# A nanobody against a bacterial 2-iminobutanoate/2-iminopropanoate deaminase

Target deaminase: MKNIKITCKNAPKAIGPYSHAVEASGKLLFVSGQLPVDPKTNKFVARGIVEQTQQALMNAKAILKTAGYELTDICKTTVFLSDIQNFTAMNQVYAEILGEVNPARSAFEVANLPLGALVEIELIASK

Starting nanobody, numbered sequentially along the chain: QVQLQESGGGLVQAGGSLRLSCKASGITLRIYSNTWYRQAPGKERELVALIDNSGKIYTVDSVKGRFTISRDNVQNTVYLEMNNLKPEDTAVYYCNARDEDDWRQYWGQGTQVTVSS

Predicted complex (target, then binder):
Amino acid sequence: MKNIKITCKNAPKAIGPYSHAVEASGKLLFVSGQLPVDPKTNKFVARGIVEQTQQALMNAKAILKTAGYELTDICKTTVFLSDIQNFTAMNQVYAEILGEVNPARSAFEVANLPLGALVEIELIASK
Amino acid sequence: QVQLQESGGGLVQAGGSLRLSCKASGITLRIYSNTWYRQAPGKERELVALIDNSGKIYTVDSVKGRFTISRDNVQNTVYLEMNNLKPEDTAVYYCNARDEDDWRQYWGQGTQVTVSS
């Protein structure tokens, strides 16, 4: 089953690397929120928002591959930020990796993240 | 027609400095997010530094303290001041401008930076 991107002319335009909605009817995979931990060393990536976003998304990609899914199967993401001022830099990295997929997305600031992380990313895939 | 033109690249010895420029026509850079990317041979393109439309700056950790992004509103130009250059900084450097209101982006053609040891 393919994910179907929905665009609504009567809603505010989607400004960014996401869709208004994604209709999914396939086998669901729920991926736990990914912190920017290097899987080779099992250590937190104590770098800035660009490096942490890259690591979190690479971790999610590895989990998808293990489950037999691909990035193109992602239908929903949630991006948790410890500081909304990091949104533009996070968004540039996110767009380079997921800008062709355009999942439905929420991105927002939270009070704290585990390990003092700048970003955590969870996602849902369907195929 | 929108054009971004990078300049200021070249060959420099390790420990040296270069100033990259990205001059724009057809848009006003100040109201865009402006990003310098680089791509070394055989590697993925990576973000180096960003100045957003509010003037907030981000610089990646590998170049923090050595590289500084800035914008000159009069010249409609964004700069990357690169100091204490290392061989691992060798790459083609690209200027990017992204409109945060409609998500359109524009790229320059790139300028080569080569740091000899």

Every structure and outcome here was computed, and none was measured at the bench.

## Binder position 58 and the CDR3 loop

The first design put asparagine in place of the binder's Ser33 and phenylalanine in place of Tyr58. Of the two sequences, the parent was the better predicted binder. Ser33 had grazed the target's Thr88, while Tyr58 lay against the target's Gly48, Ile49, Val50 and Ala89 and hydrogen-bonded to Glu51 and the Val50 backbone. The variant could not be placed reliably, so the lost hydroxyl and the larger residue at 33 both remained suspects.

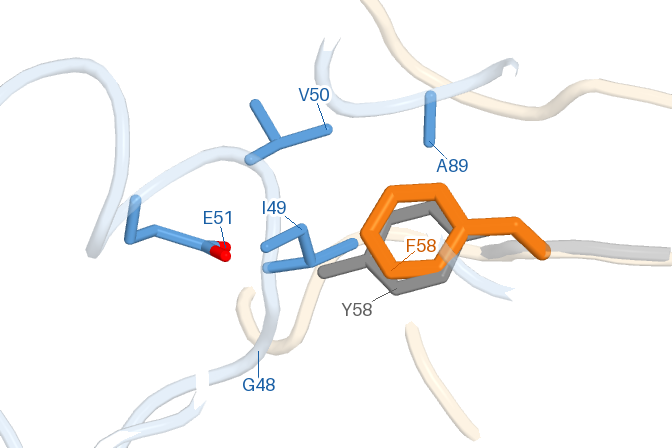
Phenylalanine (orange) in place of Tyr58 (gray), overlaid on the parent's pose, with the target's Gly48, Ile49, Val50, Glu51 and Ala89 in blue. Each close-up shows one of several predicted models, with close polar atoms joined by dashes; the text counts only contacts that most of the models share.

Next came alanine in place of the binder's Tyr32 and serine in place of Asp101. Predicted affinity increased greatly, and this became the parent sequence. The contacts did not explain the gain: position 32 had no consistent partner before or after, and serine only brushed the target's Ile15, as aspartate had. Removing a charge beside a hydrophobic side chain may have helped, but the substitutions were never separated.

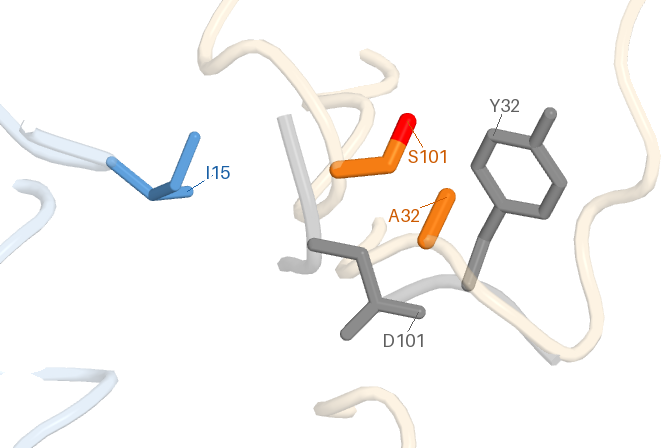
Serine in place of Asp101 and alanine in place of Tyr32, with the target's Ile15.

With serine in place of the binder's Asp52 and asparagine in place of Trp103, modelled binding came out far weaker than for the parent. Asp52 had rested against the target's Thr88, and Trp103 had covered its Gly16, Pro17 and Asn91. No dependable pose remained. Glycine and proline offer a surface well suited to a flat indole ring, which a small amide would probably cover poorly, though Asp52 may also have mattered.

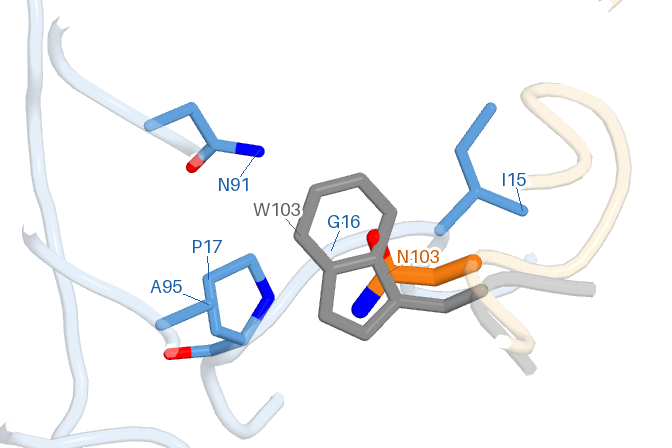
Asparagine in place of Trp103, near the target's Gly16, Pro17 and Asn91.

With glutamine in place of the binder's Ser33 and tryptophan in place of Tyr58, predicted binding was much weaker than for the parent. Tyr58, here hydrogen-bonded to the target's Glu51 and Ile49 backbone, already sat close against the target, and Ser33 just reached Thr88. Both replacements were larger, so crowding was plausible, but the complex was too uncertain to show it.

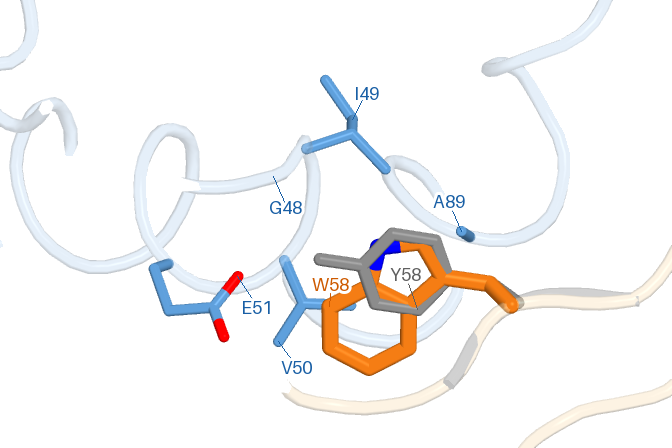
Tryptophan in place of Tyr58, overlaid on the parent's pose beside the target's Ile49, Val50 and Glu51.

Proline in place of the binder's Ile57, together with leucine in place of Tyr58, boosted predicted affinity, and both were carried forward. Position 57 made no lasting contact either way. Leucine gave up the tyrosine's hydrogen bonds and only lightly met the target's Ile49, Val50 and Ala89, so those bonds were evidently dispensable here. An aliphatic side chain may suit this hydrophobic patch, or proline may have stiffened CDR2; the contacts alone did not account for the gain.

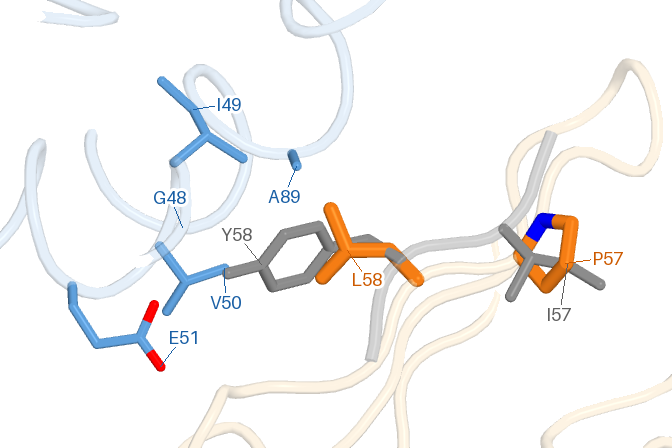
Leucine in place of Tyr58 and proline in place of Ile57, with the target's Ile49, Val50 and Ala89.

## Around the target's Gln85, Thr88 and Gln92

Phenylalanine in place of the binder's Ser33, with asparagine in place of Leu50, was a large step backward from the parent in predicted binding. Leu50 had leaned on the target's Thr88 and Gln92, whose methyl and methylene groups can accommodate a nonpolar neighbor. The variant had no trustworthy pose. It may have suffered from a polar residue there, from a bulky ring beside Thr88, or from both.

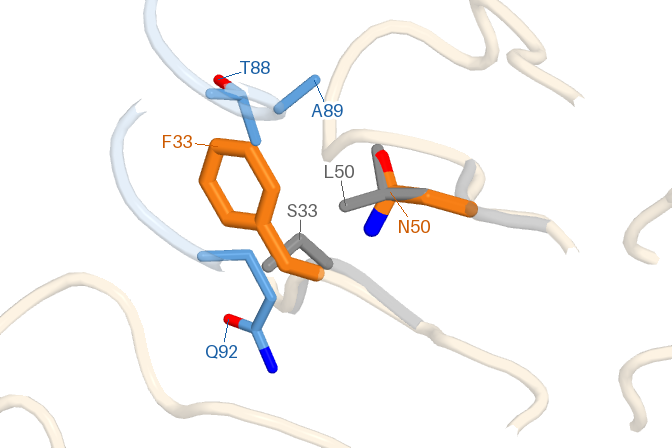
Asparagine in place of Leu50 and phenylalanine in place of Ser33, overlaid on the parent's pose near the target's Thr88 and Gln92.

The following design had glycine in place of the binder's Leu58 and tyrosine in place of Asn96. The parent was by far the better predicted binder of the two. Glycine removed the side chain facing the target's Ile49, Val50 and Ala89, while tyrosine replaced a compact amide that had hydrogen-bonded to its Gln92. Either loss could explain why no convincing complex emerged.

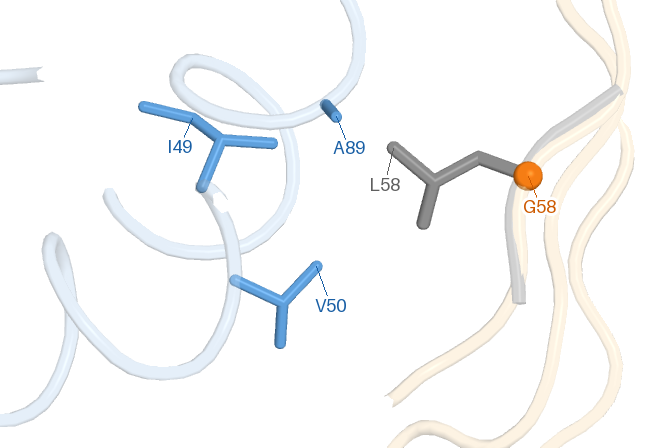
Glycine in place of Leu58, overlaid on the parent's pose beside the target's Ile49, Val50 and Ala89.

With asparagine in place of both Lys56 and Arg98 of the binder, computed affinity decreased sharply. Lys56 had lain along the target's Gln85 and hydrogen-bonded to its backbone, whereas the shorter asparagine scarcely reached it. Arg98 had skimmed the target's Gln92 and Ala95, and its replacement skimmed only Gln92. A new hydrogen bond from the binder's Gln105 to Gln92 did not compensate. Lost reach or lost positive charge was the likely cost.

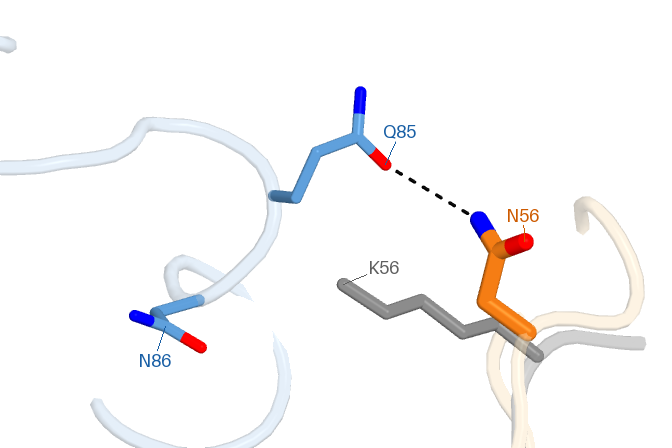
Asparagine in place of Lys56, beside the target's Gln85 and Asn86.

With threonine in place of the binder's Ser33 and tyrosine in place of Thr35, predicted binding came out far below the parent's. The original residues had made glancing contact with the target's Thr88 and Gln92, respectively, and the variant's position was unresolved. Tyrosine was much the greater change in size and may have crowded Gln92.

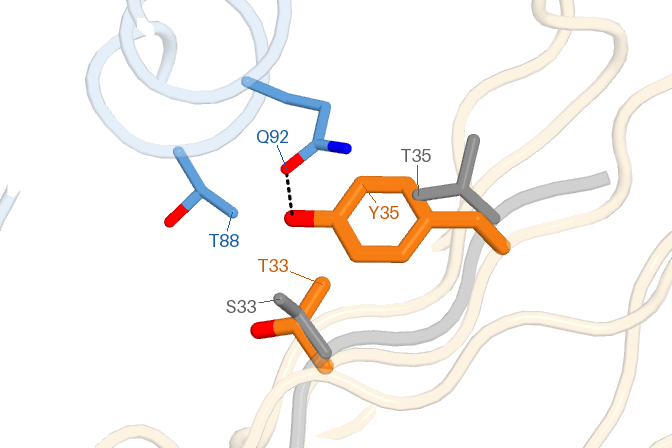
Tyrosine in place of Thr35 and threonine in place of Ser33, with the target's Thr88 and Gln92.

## CDR3 beside the target's Ile15 loop

With serine in place of the binder's Arg30 and threonine in place of Asp102, modelled binding was stronger than for the parent, and this design became the new parent sequence. Position 30 had no regular target partner, and position 102 kept its faint contact with the target's Ile15, so the contacts offered no explanation. Once again a gain accompanied removal of an aspartate near Ile15, a suggestive pattern but not an isolated effect.

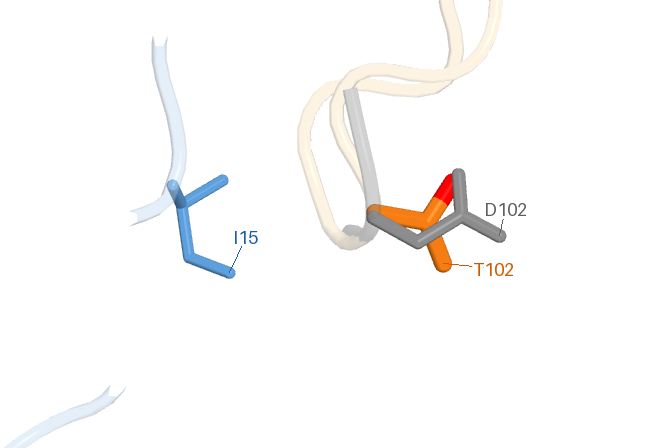
Threonine in place of Asp102, next to the target's Ile15.

Leucine in place of the binder's Lys56, with methionine in place of Trp103, severely compromised predicted affinity. Leucine could not supply the lysine's hydrogen bond to the target's Gln85, and flexible methionine lacked the broad ring that had spanned its Gly16, Pro17 and Asn91. The pose became unreliable, suggesting that hydrophobicity alone was insufficient at one or both sites.

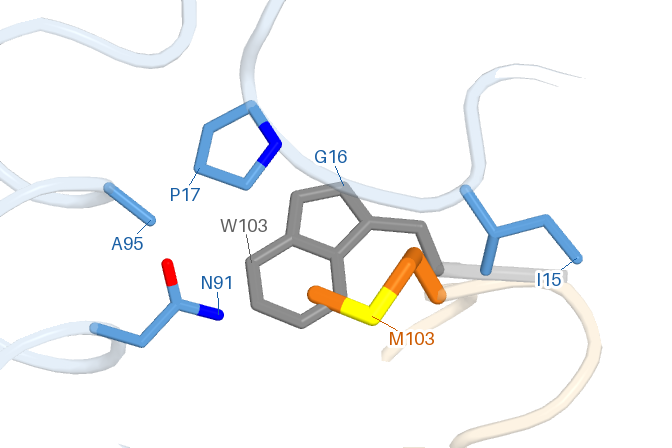
Methionine in place of Trp103, near the target's Gly16, Pro17 and Asn91.

## The face opposite Thr88 and its neighbors

Threonine in place of the binder's Ser33, with aspartate in place of Asn53, was a step backward from the parent in predicted binding. Threonine, with its extra methyl, sat more firmly against the target's Thr88, and position 53 had no persistent contact in either form. The contacts therefore left the decline unexplained, although the added negative charge was a candidate.

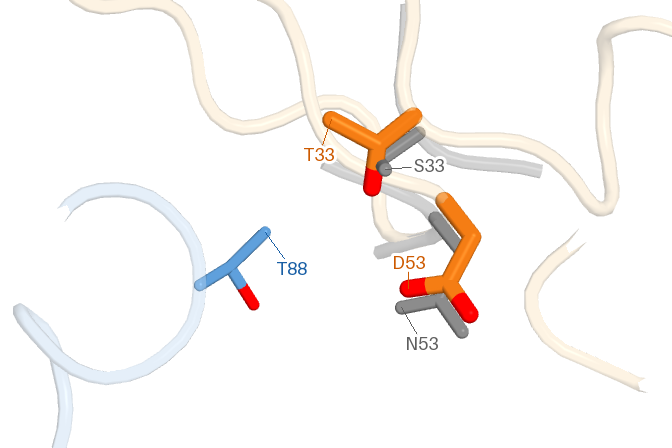
Threonine in place of Ser33 and aspartate in place of Asn53, with the target's Thr88.

Another design paired arginine in place of the binder's Ile31 with threonine in place of Ser33. Neither it nor the parent was the better predicted binder, and the parent was kept. Position 31 still found no stable partner. Thr33 again settled against the target's Thr88, but the binder's Leu50 lost contact with the target's Gln92, perhaps an even trade. Threonine could thus be tolerated at 33, casting more suspicion on its earlier companions, Tyr35 and Asp53.

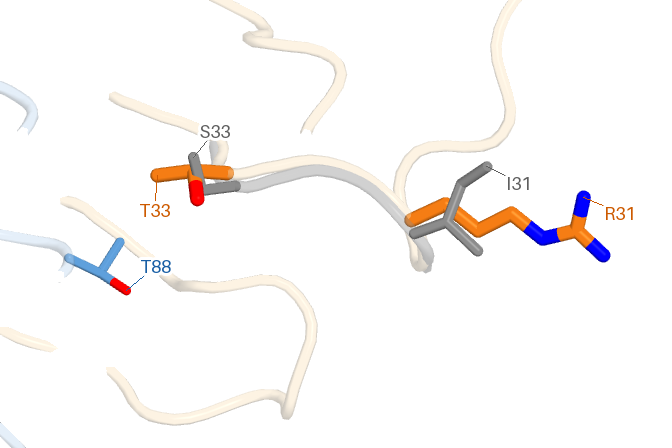
Threonine in place of Ser33 and arginine in place of Ile31, with the target's Thr88.

With serine in place of the binder's Leu50 and isoleucine in place of Trp103, predicted affinity decreased steeply. Both side chains shrank, one where it had met the target's Thr88 and Gln92, the other over its Gly16, Pro17 and Asn91. No credible pose was found, plausibly because two separate areas of nonpolar contact were reduced at once.

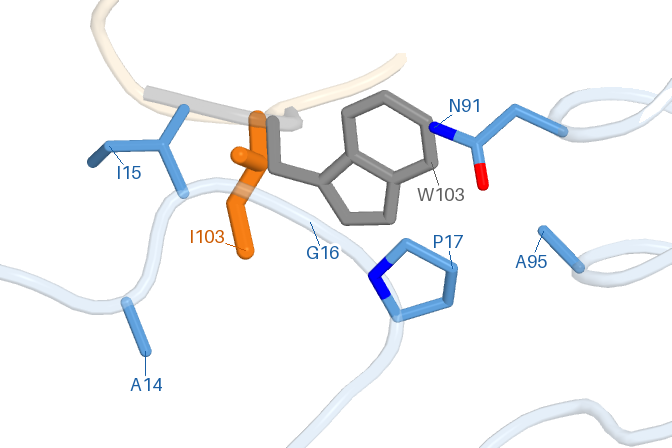
Isoleucine in place of Trp103, overlaid on the parent's pose near the target's Gly16, Pro17 and Asn91.

With glycine in place of the binder's Asp52 and arginine in place of Leu58, computed binding came out much weaker than for the parent. Glycine removed the side chain that had met the target's Thr88, and arginine brought a charge toward its hydrophobic Ile49, Val50 and Ala89. Either could have been unfavorable, and the geometry was too doubtful to decide.

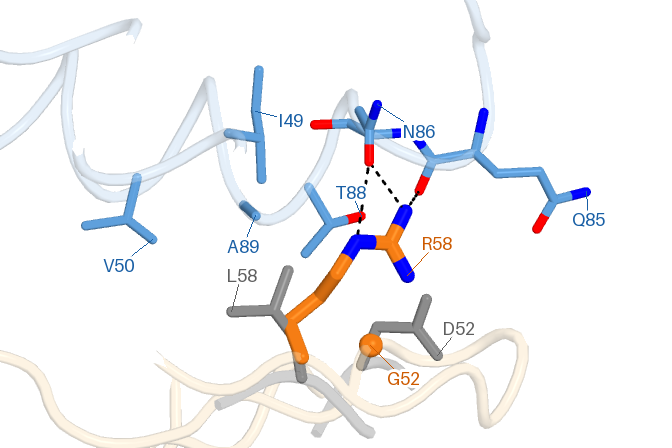
Arginine in place of Leu58 and glycine in place of Asp52, with the target's Ile49, Val50, Thr88 and Ala89.

With threonine in place of the binder's Ser33 and alanine in place of Trp103, predicted binding was far weaker than for the parent. Alanine met the target's Ile15 and Gly16 but lost Pro17 and Asn91. Thr33 pressed against the target's Thr88, while the target's Gln92 gained contact with the binder's Thr35 and a hydrogen bond from Gln105 but lost Leu50. Since Thr33 had been tolerated alongside Arg31, the missing indole was the likelier cause.

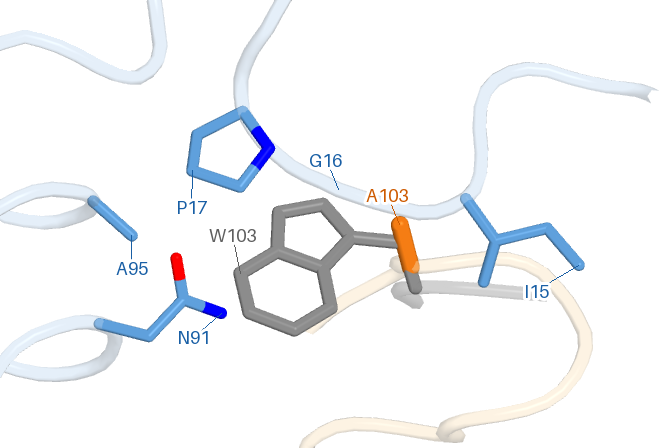
Alanine in place of Trp103, with the target's Ile15, Gly16, Pro17 and Asn91.

## The whole interface

The best design carried Ser30, Ala32, Pro57, Leu58, Ser101 and Thr102. It was predicted to bind far better than the starting nanobody, with a confidently modelled interface.

Final sequence: QVQLQESGGGLVQAGGSLRLSCKASGITLSIASNTWYRQAPGKERELVALIDNSGKPLTVDSVKGRFTISRDNVQNTVYLEMNNLKPEDTAVYYCNARDESTWRQYWGQGTQVTVSS

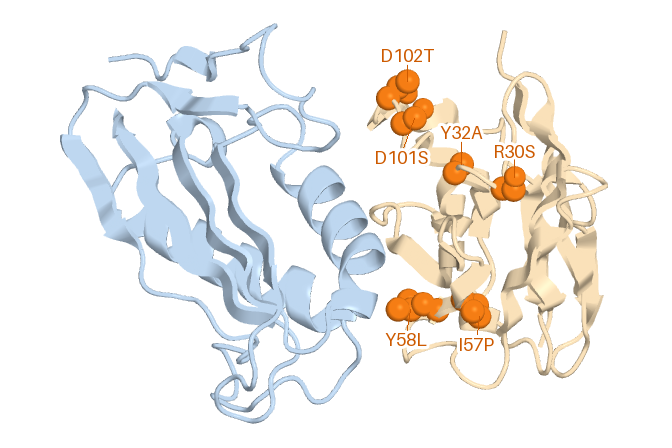
The final complex, with the target pale blue, the binder pale orange and the side chains that differ from the start as orange spheres.

The predictions favored a broad aromatic side chain, the binder's Trp103, over the target's Gly16, Pro17 and Asn91. They also favored keeping nonpolar Leu50 against the target's Thr88 and Gln92, Asp52 against Thr88, and a long hydrogen-bond donor, Lys56, at Gln85. The target's Gln92 drew hydrogen bonds from the binder's Tyr37, Asn96 and Arg98. In the untested framework, Leu47 and Val60 met the target's Val50, Tyr37 met its Glu96, and Asp61 lay against its Arg47 and formed a backbone hydrogen bond to Glu51 despite their like charges.

The best predictions also had leucine at binder position 58, following proline, and small neutral residues at 101 and 102 beside the target's Ile15. They argued against shrinking Trp103, making position 50 polar, going larger than threonine at 33 or 35, and putting glycine, arginine or tryptophan at 58. Because every design changed two residues, each of these preferences remained an inference.